# Remodelling a VH-led antibody interface on the thiamine biosynthesis protein ThiS

## The starting design and how it sits

The target is the thiamine biosynthesis protein ThiS from an unclassified Elusimicrobiota bacterium, a small sulfur-carrier protein. The binder is an antibody Fv, a paired VH and VL. Structures and binding effects alike are computed predictions; nothing here is measured.

Target sequence: MKVKIILNGKPDEASERTTLSDLLAEKKIEVKKIACELNGTIVRRADYLKTQIKDGDQIEILQMIGGG

Starting design: VH: QVQLVQSGAEVKKPGSSVKVSCKASGGNSPILALSWVRQAPGQGLEWMGGINFLEETINYAQKFQGRVTITADESTSTAYMELSSLRSEDTAVYYCARVEFIRGGLYLRRTGAMDIWGQGTTVTVSS VL: QSALTQPASVSASPGQSITISCTGTSSDIGRNYGVSWYQQHPGKAPKLLIFDDSKRPSGVSHRFSGSKSGNTASLTISGLQAEDEADYYCSSMTSSGKVVFGTGTKVTVL

The two are predicted to dock like this:
């Protein structure tokens, strides 16, 4: 069963029980220089594995910039 | 609404260690990075190091490399700074502070500014 | 990791304007990572006044303004008031993500 999401402003789908970590892997997104915003809140990288994607979720993949 | 609450004052002997805690409470979003800053009596602010929860990195000022250890327990929203081999010149107020991040369109940037500060923890090192 | 240079003290009468300089190098202020300014009253934690060279957080008076040119940043306090008597620190970030503070400036309101 699939859930409907909005990814970077565009309709998309994920399988039921997909984590944020799974979604990034499926989209082949390298996590090293990005941050994820889920429904307006930045998710720490340590929480990707335990963050379940739900129907109607709005997800934005942001480029992290700045040295360091 | 976010508050950083630090552990209480400490009196330590030279050669020992101190571990100061910084607990985040209140607020709608997780803290993305913290810095530790100290201030000796009558002196200026001195950055000791920081932890970035987004990149999972820890950075230390060169002066403190090898003596300072920054850790965090995410289950309790608490960060720690441990300073070892204490000397009298380590007598200071120790602060934790939240590092500011700004979103601009598709980008998230660390400004380097510290916008919320703990109340400070006085550490006195005396024989 | 040399501290940024600030004047040790500045004084003026109420209603006057003052400017505090903060001078570093091409490795910190000159690398465009944004300069921050902090106000600290005795016994209190620092309070952020300016970030990104010239931006004010919500709730900070428009009497505080910041600028930067080359390796020097400036904080201007216009319409000086008694509560502005405090210590002021600048800070900058290096390319390695380390932070450096200025030496601090005591502002006295006469």
């Amino acid at each position: 069963m699939k859930v409907k999401i909005i990814l970077n402003g565009k309709p998309d789908e994920a399988s039921e029980r997909t984590t944020l970590s799974d979604l990034l892997a499926e989209k082949k997104i390298e996590v090293k220089k990005i941050a994820c915003e889920l429904n307006g809140t930045i998710v720490r990288r340590a929480d990707y594995l335990k963050t379940q994607i739900k129907d109607g979720d709005q997800i934005e993949i942001l480029q992290m910039i700045g040295g360091g | 609404q976010v508050q950083l609450v630090q552990s209480g004052a400490e009196v330590k002997k030279p050669g020992s260690s101190v571990k100061v805690s910084c607990k985040a409470s209140g607020g709608n979003s997780p803290i993305l990075a913290l810095s530790w800053v100290r201030q000796a009596p009558g002196q200026g602010l001195e950055w000791m190091g920081g932890i970035n929860f987004l990149e999972e990195t820890i950075n230390y000022a060169q002066k403190f490399q090898g003596r300072v250890t920054i850790t965090a327990d995410e289950s309790t929203s608490t960060a720690y700074m441990e300073l070892s081999s204490l000397r009298s010149e380590d007598t200071a107020v120790y602060y934790c502070a939240r590092v500011e991040f700004i979103r601009g369109g598709l980008y998230l940037r660390r400004t380097g500014a510290m916008d919320i500060w703990g109340q400070g923890t006085t550490v006195t090192v005396s024989s | 990791q040399s501290a940024l240079t600030q004047p040790a003290s500045v004084s003026a009468s109420p209603g006057q304007s003052i400017t505090i300089s903060c001078t570093g190098t091409s490795s910190d202020i000159g690398r465009n990572y944004g300069v921050s300014w902090y106000q600290q009253h005795p016994g209190k934690a620092p309070k952020l006044l300016i970030f990104d060279d010239s931006k004010r957080p919500s709730g900070v008076s428009h009497r505080f303004s910041g600028s930067k040119s080359g390796n020097t940043a400036s904080l201007t306090i216009s319409g000086l008031q008694a509560e502005d008597e405090a210590d002021y620190y600048c800070s900058s970030m290096t390319s390695s993500g380390k932070v450096v503070f200025g030496t601090g400036t005591k502002v006295t309101v006469l």

Residues are numbered sequentially along each chain, not by an antibody scheme.

VH does nearly all the work in the starting model. Its third CDR lies along the ThiS strand containing Gln63 and Ile65: Leu106 and Leu108 pair with it backbone to backbone, Tyr107 and Arg109 pack on it, and Arg103 forms salt bridges with ThiS Glu37 and Glu60. The first two VH CDRs cover a second patch, where Pro30 and Phe53 pack on ThiS Arg44, Leu32 on Ile42, and Leu54 and Glu55 on Met64. VL stays at the margin, with Gly97 only grazing ThiS Gly68.

This design is the first template. Each mutant below is compared with the template of the moment and replaces it only if predicted to bind better.

## VH p.Phe53Leu, VH p.Arg109Pro and VL p.Gly97Tyr

In the template, VH Phe53 packs on ThiS Arg44 and VH Arg109 on ThiS Ile65, while VL Gly97 sits at the edge by Gly68. The swaps shorten an aromatic, replace a long basic chain with proline and add a ring to VL.

With the template as the point of comparison, the predicted binding outcome is a large loss, so the template stays. The model finds no trustworthy placement for the new side chains. Proline may disturb the CDR-H3 backbone, which pairs with ThiS, but the three swaps cannot be separated.

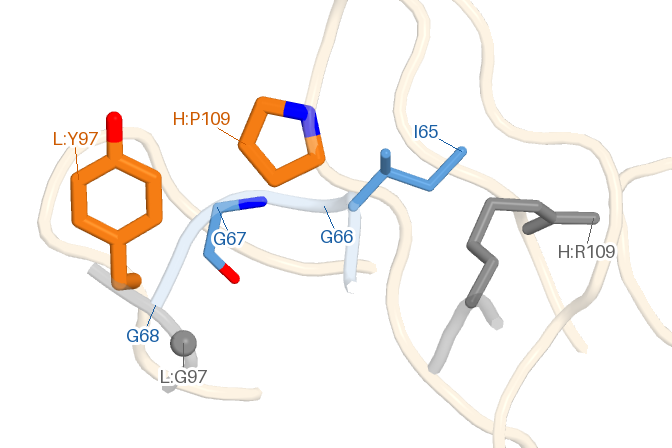
Close-up of VL p.Gly97Tyr and VH p.Arg109Pro, the mutant laid onto the earlier design's pose, with old side chains gray, new ones orange and ThiS Ile65, Gly66, Gly67 and Gly68 blue. Dashes in these pictures mark polar contacts in a single prediction; the description keeps to bonds found in a majority of the models.

## VH p.Pro30Trp, VH p.Leu54Met and VL p.Ser95Tyr

VH Pro30 packs on ThiS Arg44. VH Leu54 packs on Met64, and its backbone hydrogen-bonds to Arg45. VL Ser95 has no lasting contact with the target.

The predicted effect is neutral for binding, and the template is kept. Met54 retains its old contacts and adds packing on ThiS Ala35 and Ile42. Trp30, however, finds no stable partner, VH Glu55 loses its backbone hydrogen bond to Arg45, and VL Tyr95 only grazes Gly68. VH Asn28 now packs on Arg44. Gains and losses probably offset each other.

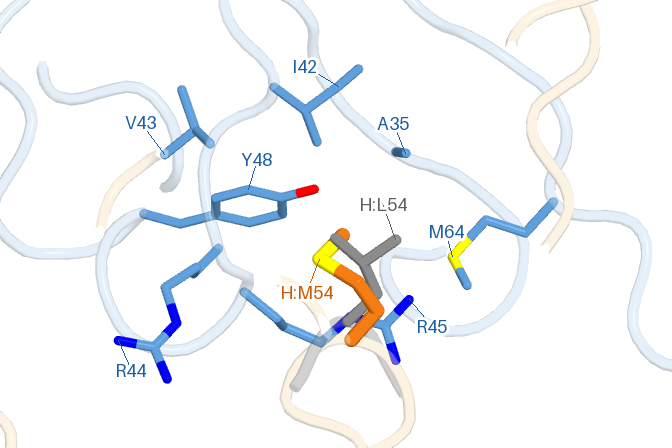
Close-up of VH p.Leu54Met with ThiS Ala35, Ile42, Val43, Arg44, Arg45, Tyr48 and Met64.

## VH p.Glu55Met, VH p.Leu108Asp and VL p.Ser95Lys

VH Glu55 packs on ThiS Met64 and hydrogen-bonds to Arg45 through its backbone. VH Leu108 packs on Leu62 and pairs backbone to backbone with Gln63 and Ile65. VL Ser95 again starts without a target contact.

Evaluated for its effect on binding to ThiS, this mutant is predicted to be strongly unfavorable, and the template stands. No dependable pose emerges to show new contacts. A likely contributor is the charged Asp108 facing greasy Leu62, though the other swaps may share the blame.

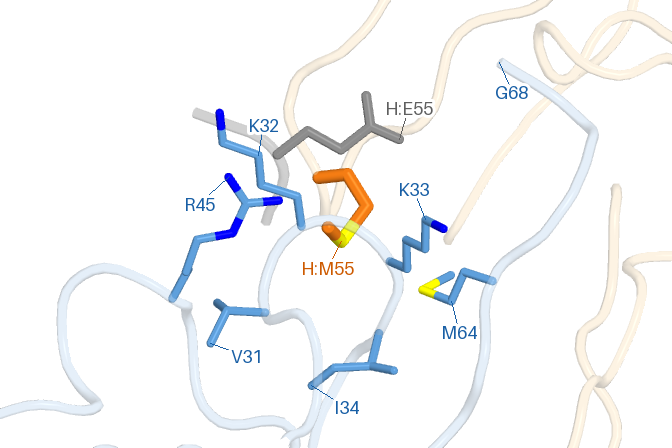
Close-up of VH p.Glu55Met with ThiS Val31, Lys32, Lys33, Ile34, Arg45, Met64 and Gly68.

## VH p.Arg103Ile, VH p.Leu108Phe and VH p.Arg109Asn

All three positions are in CDR-H3. VH Arg103 bridges ThiS Glu37 and Glu60 and packs on Leu62; Leu108 packs on Leu62 beside its backbone pairing; Arg109 packs on Ile65.

As for this trio, the binder is predicted to end up binding much worse, and the template is unchanged. The interface is again too poorly defined to read. Isoleucine cannot make the salt bridges of Arg103, which plausibly costs binding next to two acidic residues, but no single swap can be held responsible.

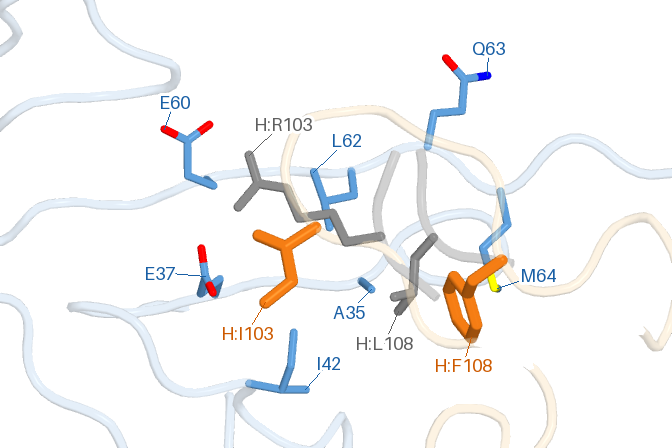
Close-up of VH p.Leu108Phe and VH p.Arg103Ile with ThiS Ala35, Glu37, Ile42, Glu60, Leu62, Gln63 and Met64.

## VH p.Pro30Tyr and VH p.Ile31Met

These neighbours sit in CDR-H1. VH Pro30 packs on ThiS Arg44, and Ile31 hydrogen-bonds to the same residue through its backbone.

The binding outcome, measured against the template, is predicted to be a wash, so neither swap is carried forward. Tyr30 moves its packing to ThiS Ile42, and Met31 keeps the backbone bond. VH Leu54 gains Ala35 and Leu106 gains Leu62, while VH Glu55 and Glu56 each lose a contact with Arg45. The exchange looks roughly even.

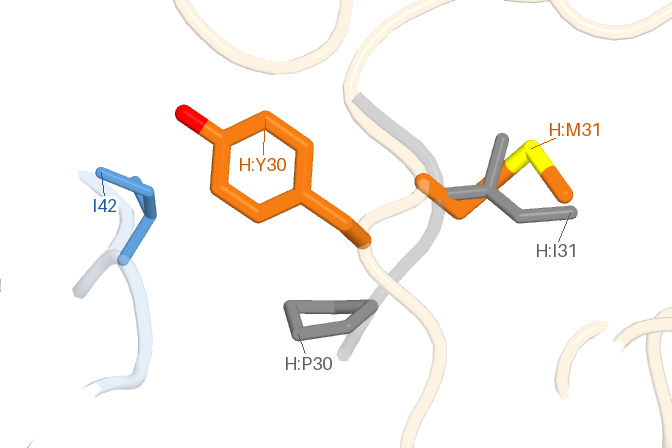
Close-up of VH p.Pro30Tyr and VH p.Ile31Met, the old binder laid onto the new pose, with ThiS Ile42.

## VH p.Ile31Asp, VH p.Leu54Trp and VL p.Ser95Thr

VH Ile31 offers its backbone to ThiS Arg44. VH Leu54 packs on Met64 and bonds to Arg45 through its backbone, and VL Ser95 remains out of contact.

The predicted effect is unfavorable for binding, and the template persists. The new side chains have no reliable placement. Tryptophan may simply be too large for the space Leu54 occupies, but Asp31 changes at the same time and the cause stays open.

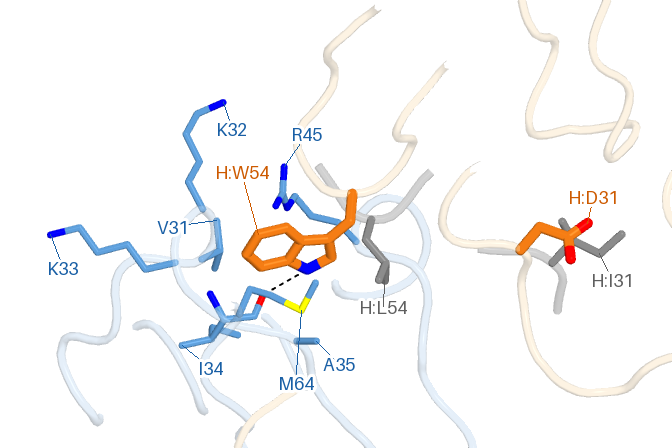
Close-up of VH p.Leu54Trp and VH p.Ile31Asp with ThiS Val31, Lys32, Lys33, Ile34, Ala35, Arg45 and Met64.

## VH p.Tyr107Phe

VH Tyr107, in CDR-H3, packs on ThiS Gln63 and Ile65. This single swap removes only its hydroxyl.

Evaluated for its effect on binding to the target, the swap is predicted to be neutral, and tyrosine stays in the template. Phe107 packs on the same two residues. The ring, not the hydroxyl, therefore seems to do the work here.

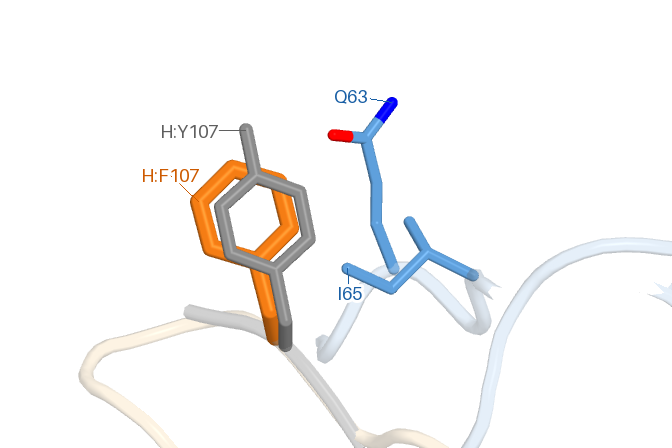
Close-up of VH p.Tyr107Phe with ThiS Gln63 and Ile65.

## VH p.Ile31Arg, VH p.Phe53Ser and VL p.Gly97Ser

VH Ile31 and Phe53 both meet ThiS Arg44, the first through its backbone and the second by packing. VL Gly97 grazes Gly68.

As for this mutant, the binder is predicted to bind much worse, and the template holds. Its contacts cannot be read with confidence. Arg31 brings positive charge towards ThiS Arg44, and Ser53 gives up the aromatic surface; either could hurt, and the test doesn't separate them.

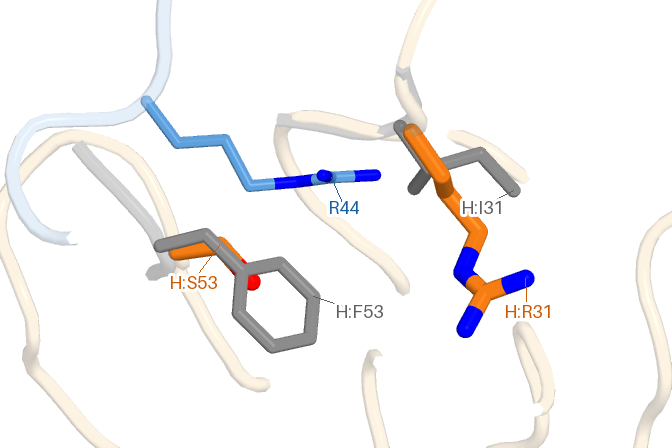
Close-up of VH p.Ile31Arg and VH p.Phe53Ser with ThiS Arg44.

## VH p.Leu54Ile and VH p.Leu106Arg

VH Leu54 packs on ThiS Met64 with a backbone bond to Arg45. VH Leu106 contributes only a backbone pairing with Gln63.

Compared with the template, the predicted binding outcome is a gain, and this mutant becomes the new template. Ile54 keeps its contacts and adds Ala35 and Ile42. Arg106 keeps its pairing, while its side chain packs on Asn8, hydrogen-bonds to the Asn8 backbone and forms a salt bridge with Glu60. VH Arg103 gives up Glu60 in turn, and VH Phe101 and Leu108 now pack on Met64. Arginine's charge plausibly suits acidic Glu60, but the swaps are not tested apart.

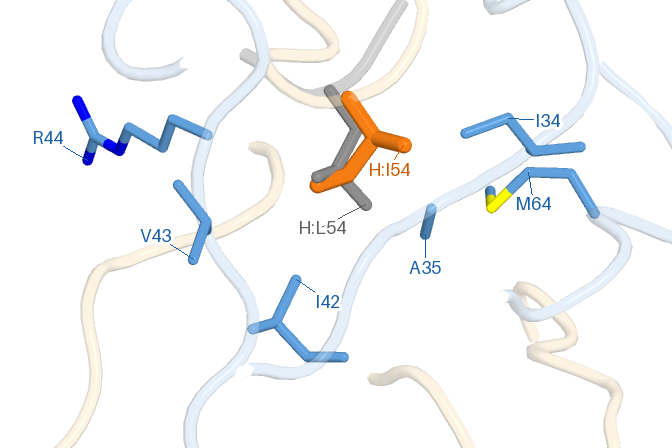
Close-up of VH p.Leu54Ile with ThiS Ile34, Ala35, Ile42, Val43, Arg44 and Met64.

## VH p.Arg110Asp

VH Arg110 lies near the end of CDR-H3, where it makes only marginal contact with ThiS Ile65, Gly67 and Gly68. This swap, made alone, reverses its charge.

The predicted effect is favorable for binding, and Asp110 joins the template. Its backbone now pairs with that of ThiS Ile65, and VH Pro30 also packs on Thr41. The added backbone hydrogen bond probably helps; no salt bridge accounts for the gain.

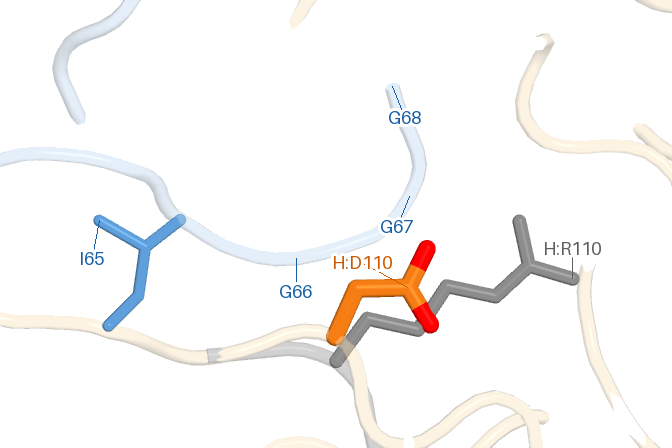
Close-up of VH p.Arg110Asp with ThiS Ile65, Gly66, Gly67 and Gly68.

## VH p.Phe53Tyr, VH p.Glu55Tyr and VH p.Arg103Lys

In the current template, VH Phe53 packs on ThiS Arg44 and pairs with the Arg45 backbone. VH Glu55 has a salt bridge with Lys33, packs on Met64 and bonds to Arg45 through its backbone. VH Arg103 bridges Glu37 and packs on Leu62.

Evaluated for binding to ThiS, the combination is predicted to be favorable and becomes the template. Tyr53 still packs on Arg44 but loses its backbone pairing. Tyr55 gives up the Lys33 bridge, packs on Met64, Gly67 and Gly68, and its side chain hydrogen-bonds to the Gly66 backbone. Lys103 bridges both Glu37 and Glu60. A few peripheral contacts disappear, among them Pro30 with Thr41. Tyr55's polar, aromatic side chain seems well suited to the glycine tail, though credit remains shared.

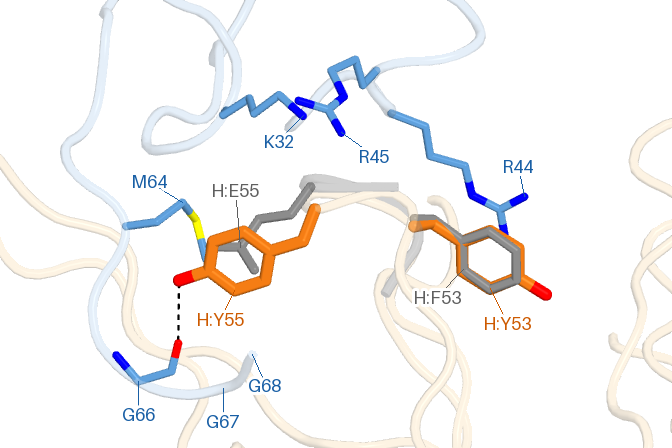
Close-up of VH p.Glu55Tyr and VH p.Phe53Tyr with ThiS Lys32, Arg44, Arg45, Met64, Gly66, Gly67 and Gly68.

## VH p.Tyr55Phe, VL p.Tyr33Asn and VL p.Ser95Val

VH Tyr55 packs on ThiS Met64, Gly67 and Gly68 and hydrogen-bonds to the Gly66 backbone. VL Tyr33 and Ser95 have no lasting target contact.

As for this mutant, the binder is predicted to bind worse, so Tyr55 remains in the template. Phe55 packs on Lys32, Lys33 and Met64 instead, leaving the glycines. VL Asn33 only skims Gly67 and Gly68, and Val95 touches nothing. Losing the hydroxyl, and with it the Gly66 bond, is a plausible cost, although the VL swaps cloud the comparison.

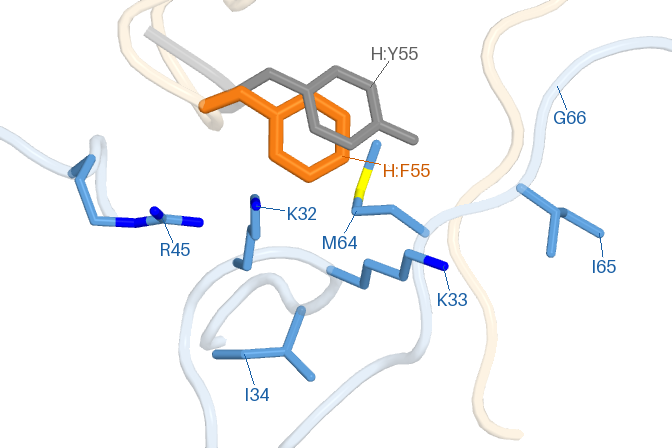
Close-up of VH p.Tyr55Phe with ThiS Lys32, Lys33, Ile34, Arg45, Met64, Ile65 and Gly66.

## VL p.Ser95Asp

VL Ser95, in CDR-L3, has no lasting contact with ThiS. Here it changes alone, gaining a negative charge.

Against the template, the predicted binding outcome is a wash, and serine is retained. Asp95 makes no steady contact either, which fits a position too remote to matter much.

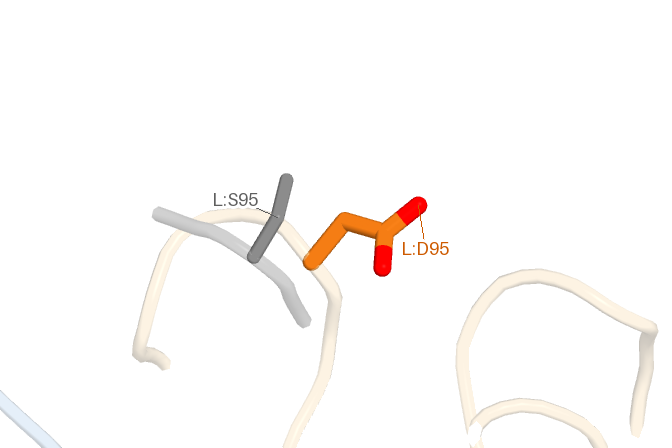
Close-up of VL p.Ser95Asp, with no target residue close enough to be drawn.

## VH p.Leu32Phe

VH Leu32, in CDR-H1, packs on ThiS Ile42. The swap, again alone, keeps the side chain hydrophobic but makes it larger and aromatic.

The predicted effect is strongly unfavorable for binding, and Leu32 stays in the template. Phe32 still packs on Ile42, yet nearby contacts fail: Ile31 loses its backbone bond to Arg44, Tyr55 its packing on Gly67, and Glu56 its packing on Arg45. The added bulk probably displaces its neighbours.

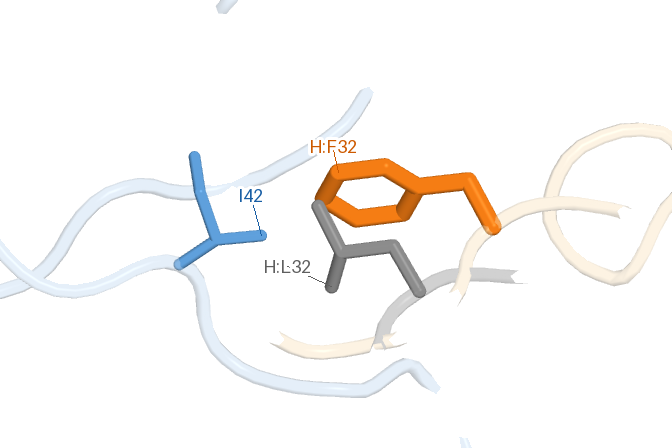
Close-up of VH p.Leu32Phe with ThiS Ile42.

## VH p.Arg109Lys

VH Arg109 packs on ThiS Ile65 from CDR-H3. This lone swap keeps the positive charge and changes the shape of the side chain.

Evaluated for its effect on binding, the swap is predicted to be favorable, and Lys109 enters the template. It packs on Ile65 just as arginine does. Elsewhere, VH Pro30 trades Arg44 for Thr41, and Tyr53 regains its backbone pairing with Arg45. These shifts accompany the gain but do not clearly explain it.

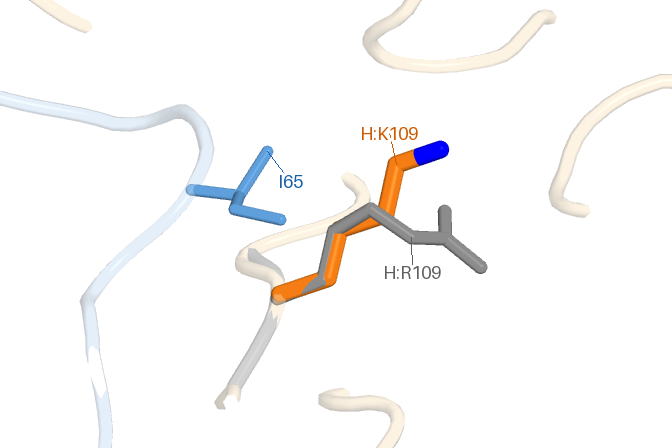
Close-up of VH p.Arg109Lys with ThiS Ile65.

## The final design

The last template is the overall best, and it is predicted to bind far better than the starting design. It carries VH Tyr53, Ile54, Tyr55, Lys103, Arg106, Lys109 and Asp110; VL is unchanged.

Final design: VH: QVQLVQSGAEVKKPGSSVKVSCKASGGNSPILALSWVRQAPGQGLEWMGGINYIYETINYAQKFQGRVTITADESTSTAYMELSSLRSEDTAVYYCARVEFIKGGRYLKDTGAMDIWGQGTTVTVSS VL: QSALTQPASVSASPGQSITISCTGTSSDIGRNYGVSWYQQHPGKAPKLLIFDDSKRPSGVSHRFSGSKSGNTASLTISGLQAEDEADYYCSSMTSSGKVVFGTGTKVTVL

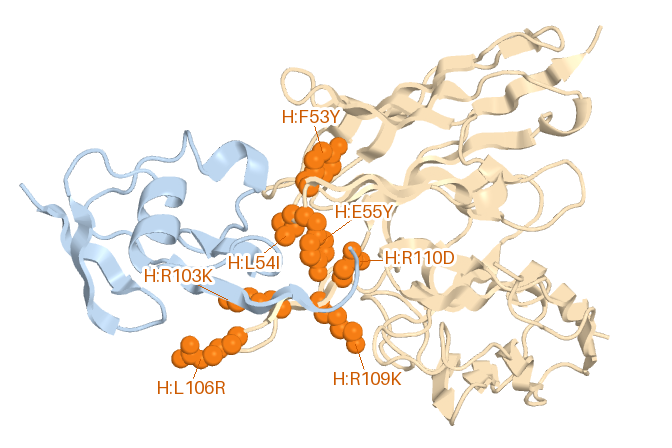
The whole final complex, with ThiS pale blue, the binder pale orange and the side chains that differ from the start shown as orange spheres.

## What ThiS wants from a binder

The predictions favor a VH-led interface with CDR-H3 laid along the ThiS strand at Gln63 and Ile65. Arg106, Leu108 and Asp110 pair with it through their backbones, so swaps that might disturb the loop, such as proline, are risky. Position 107 wants an aromatic ring, with or without a hydroxyl. Tested alone, lysine is favored over arginine at 109, and aspartate over arginine at 110. Leucine looks best kept at 108, since aspartate and phenylalanine appear only in mutants with large predicted losses, always alongside other swaps.

Near ThiS Glu37 and Glu60, a basic residue at 103 is the sensible choice. Arg106 arrives with a gain, but in the final model only its backbone contact persists, so the value of its side chain is uncertain.

On the second patch, position 32 wants leucine; phenylalanine alone is predicted to cost a great deal. Position 54 suits a mid-sized aliphatic chain, and 53 an aromatic one over Arg44. Tyrosine at 55 fits Met64 and the Gly66 to Gly68 tail better than the alternatives seen, though never in isolation. At 31, charged residues occur only in losing combinations, while methionine is tolerated.

VL offers little leverage: position 95 is out of reach, and substitutions at 97 are never tested alone.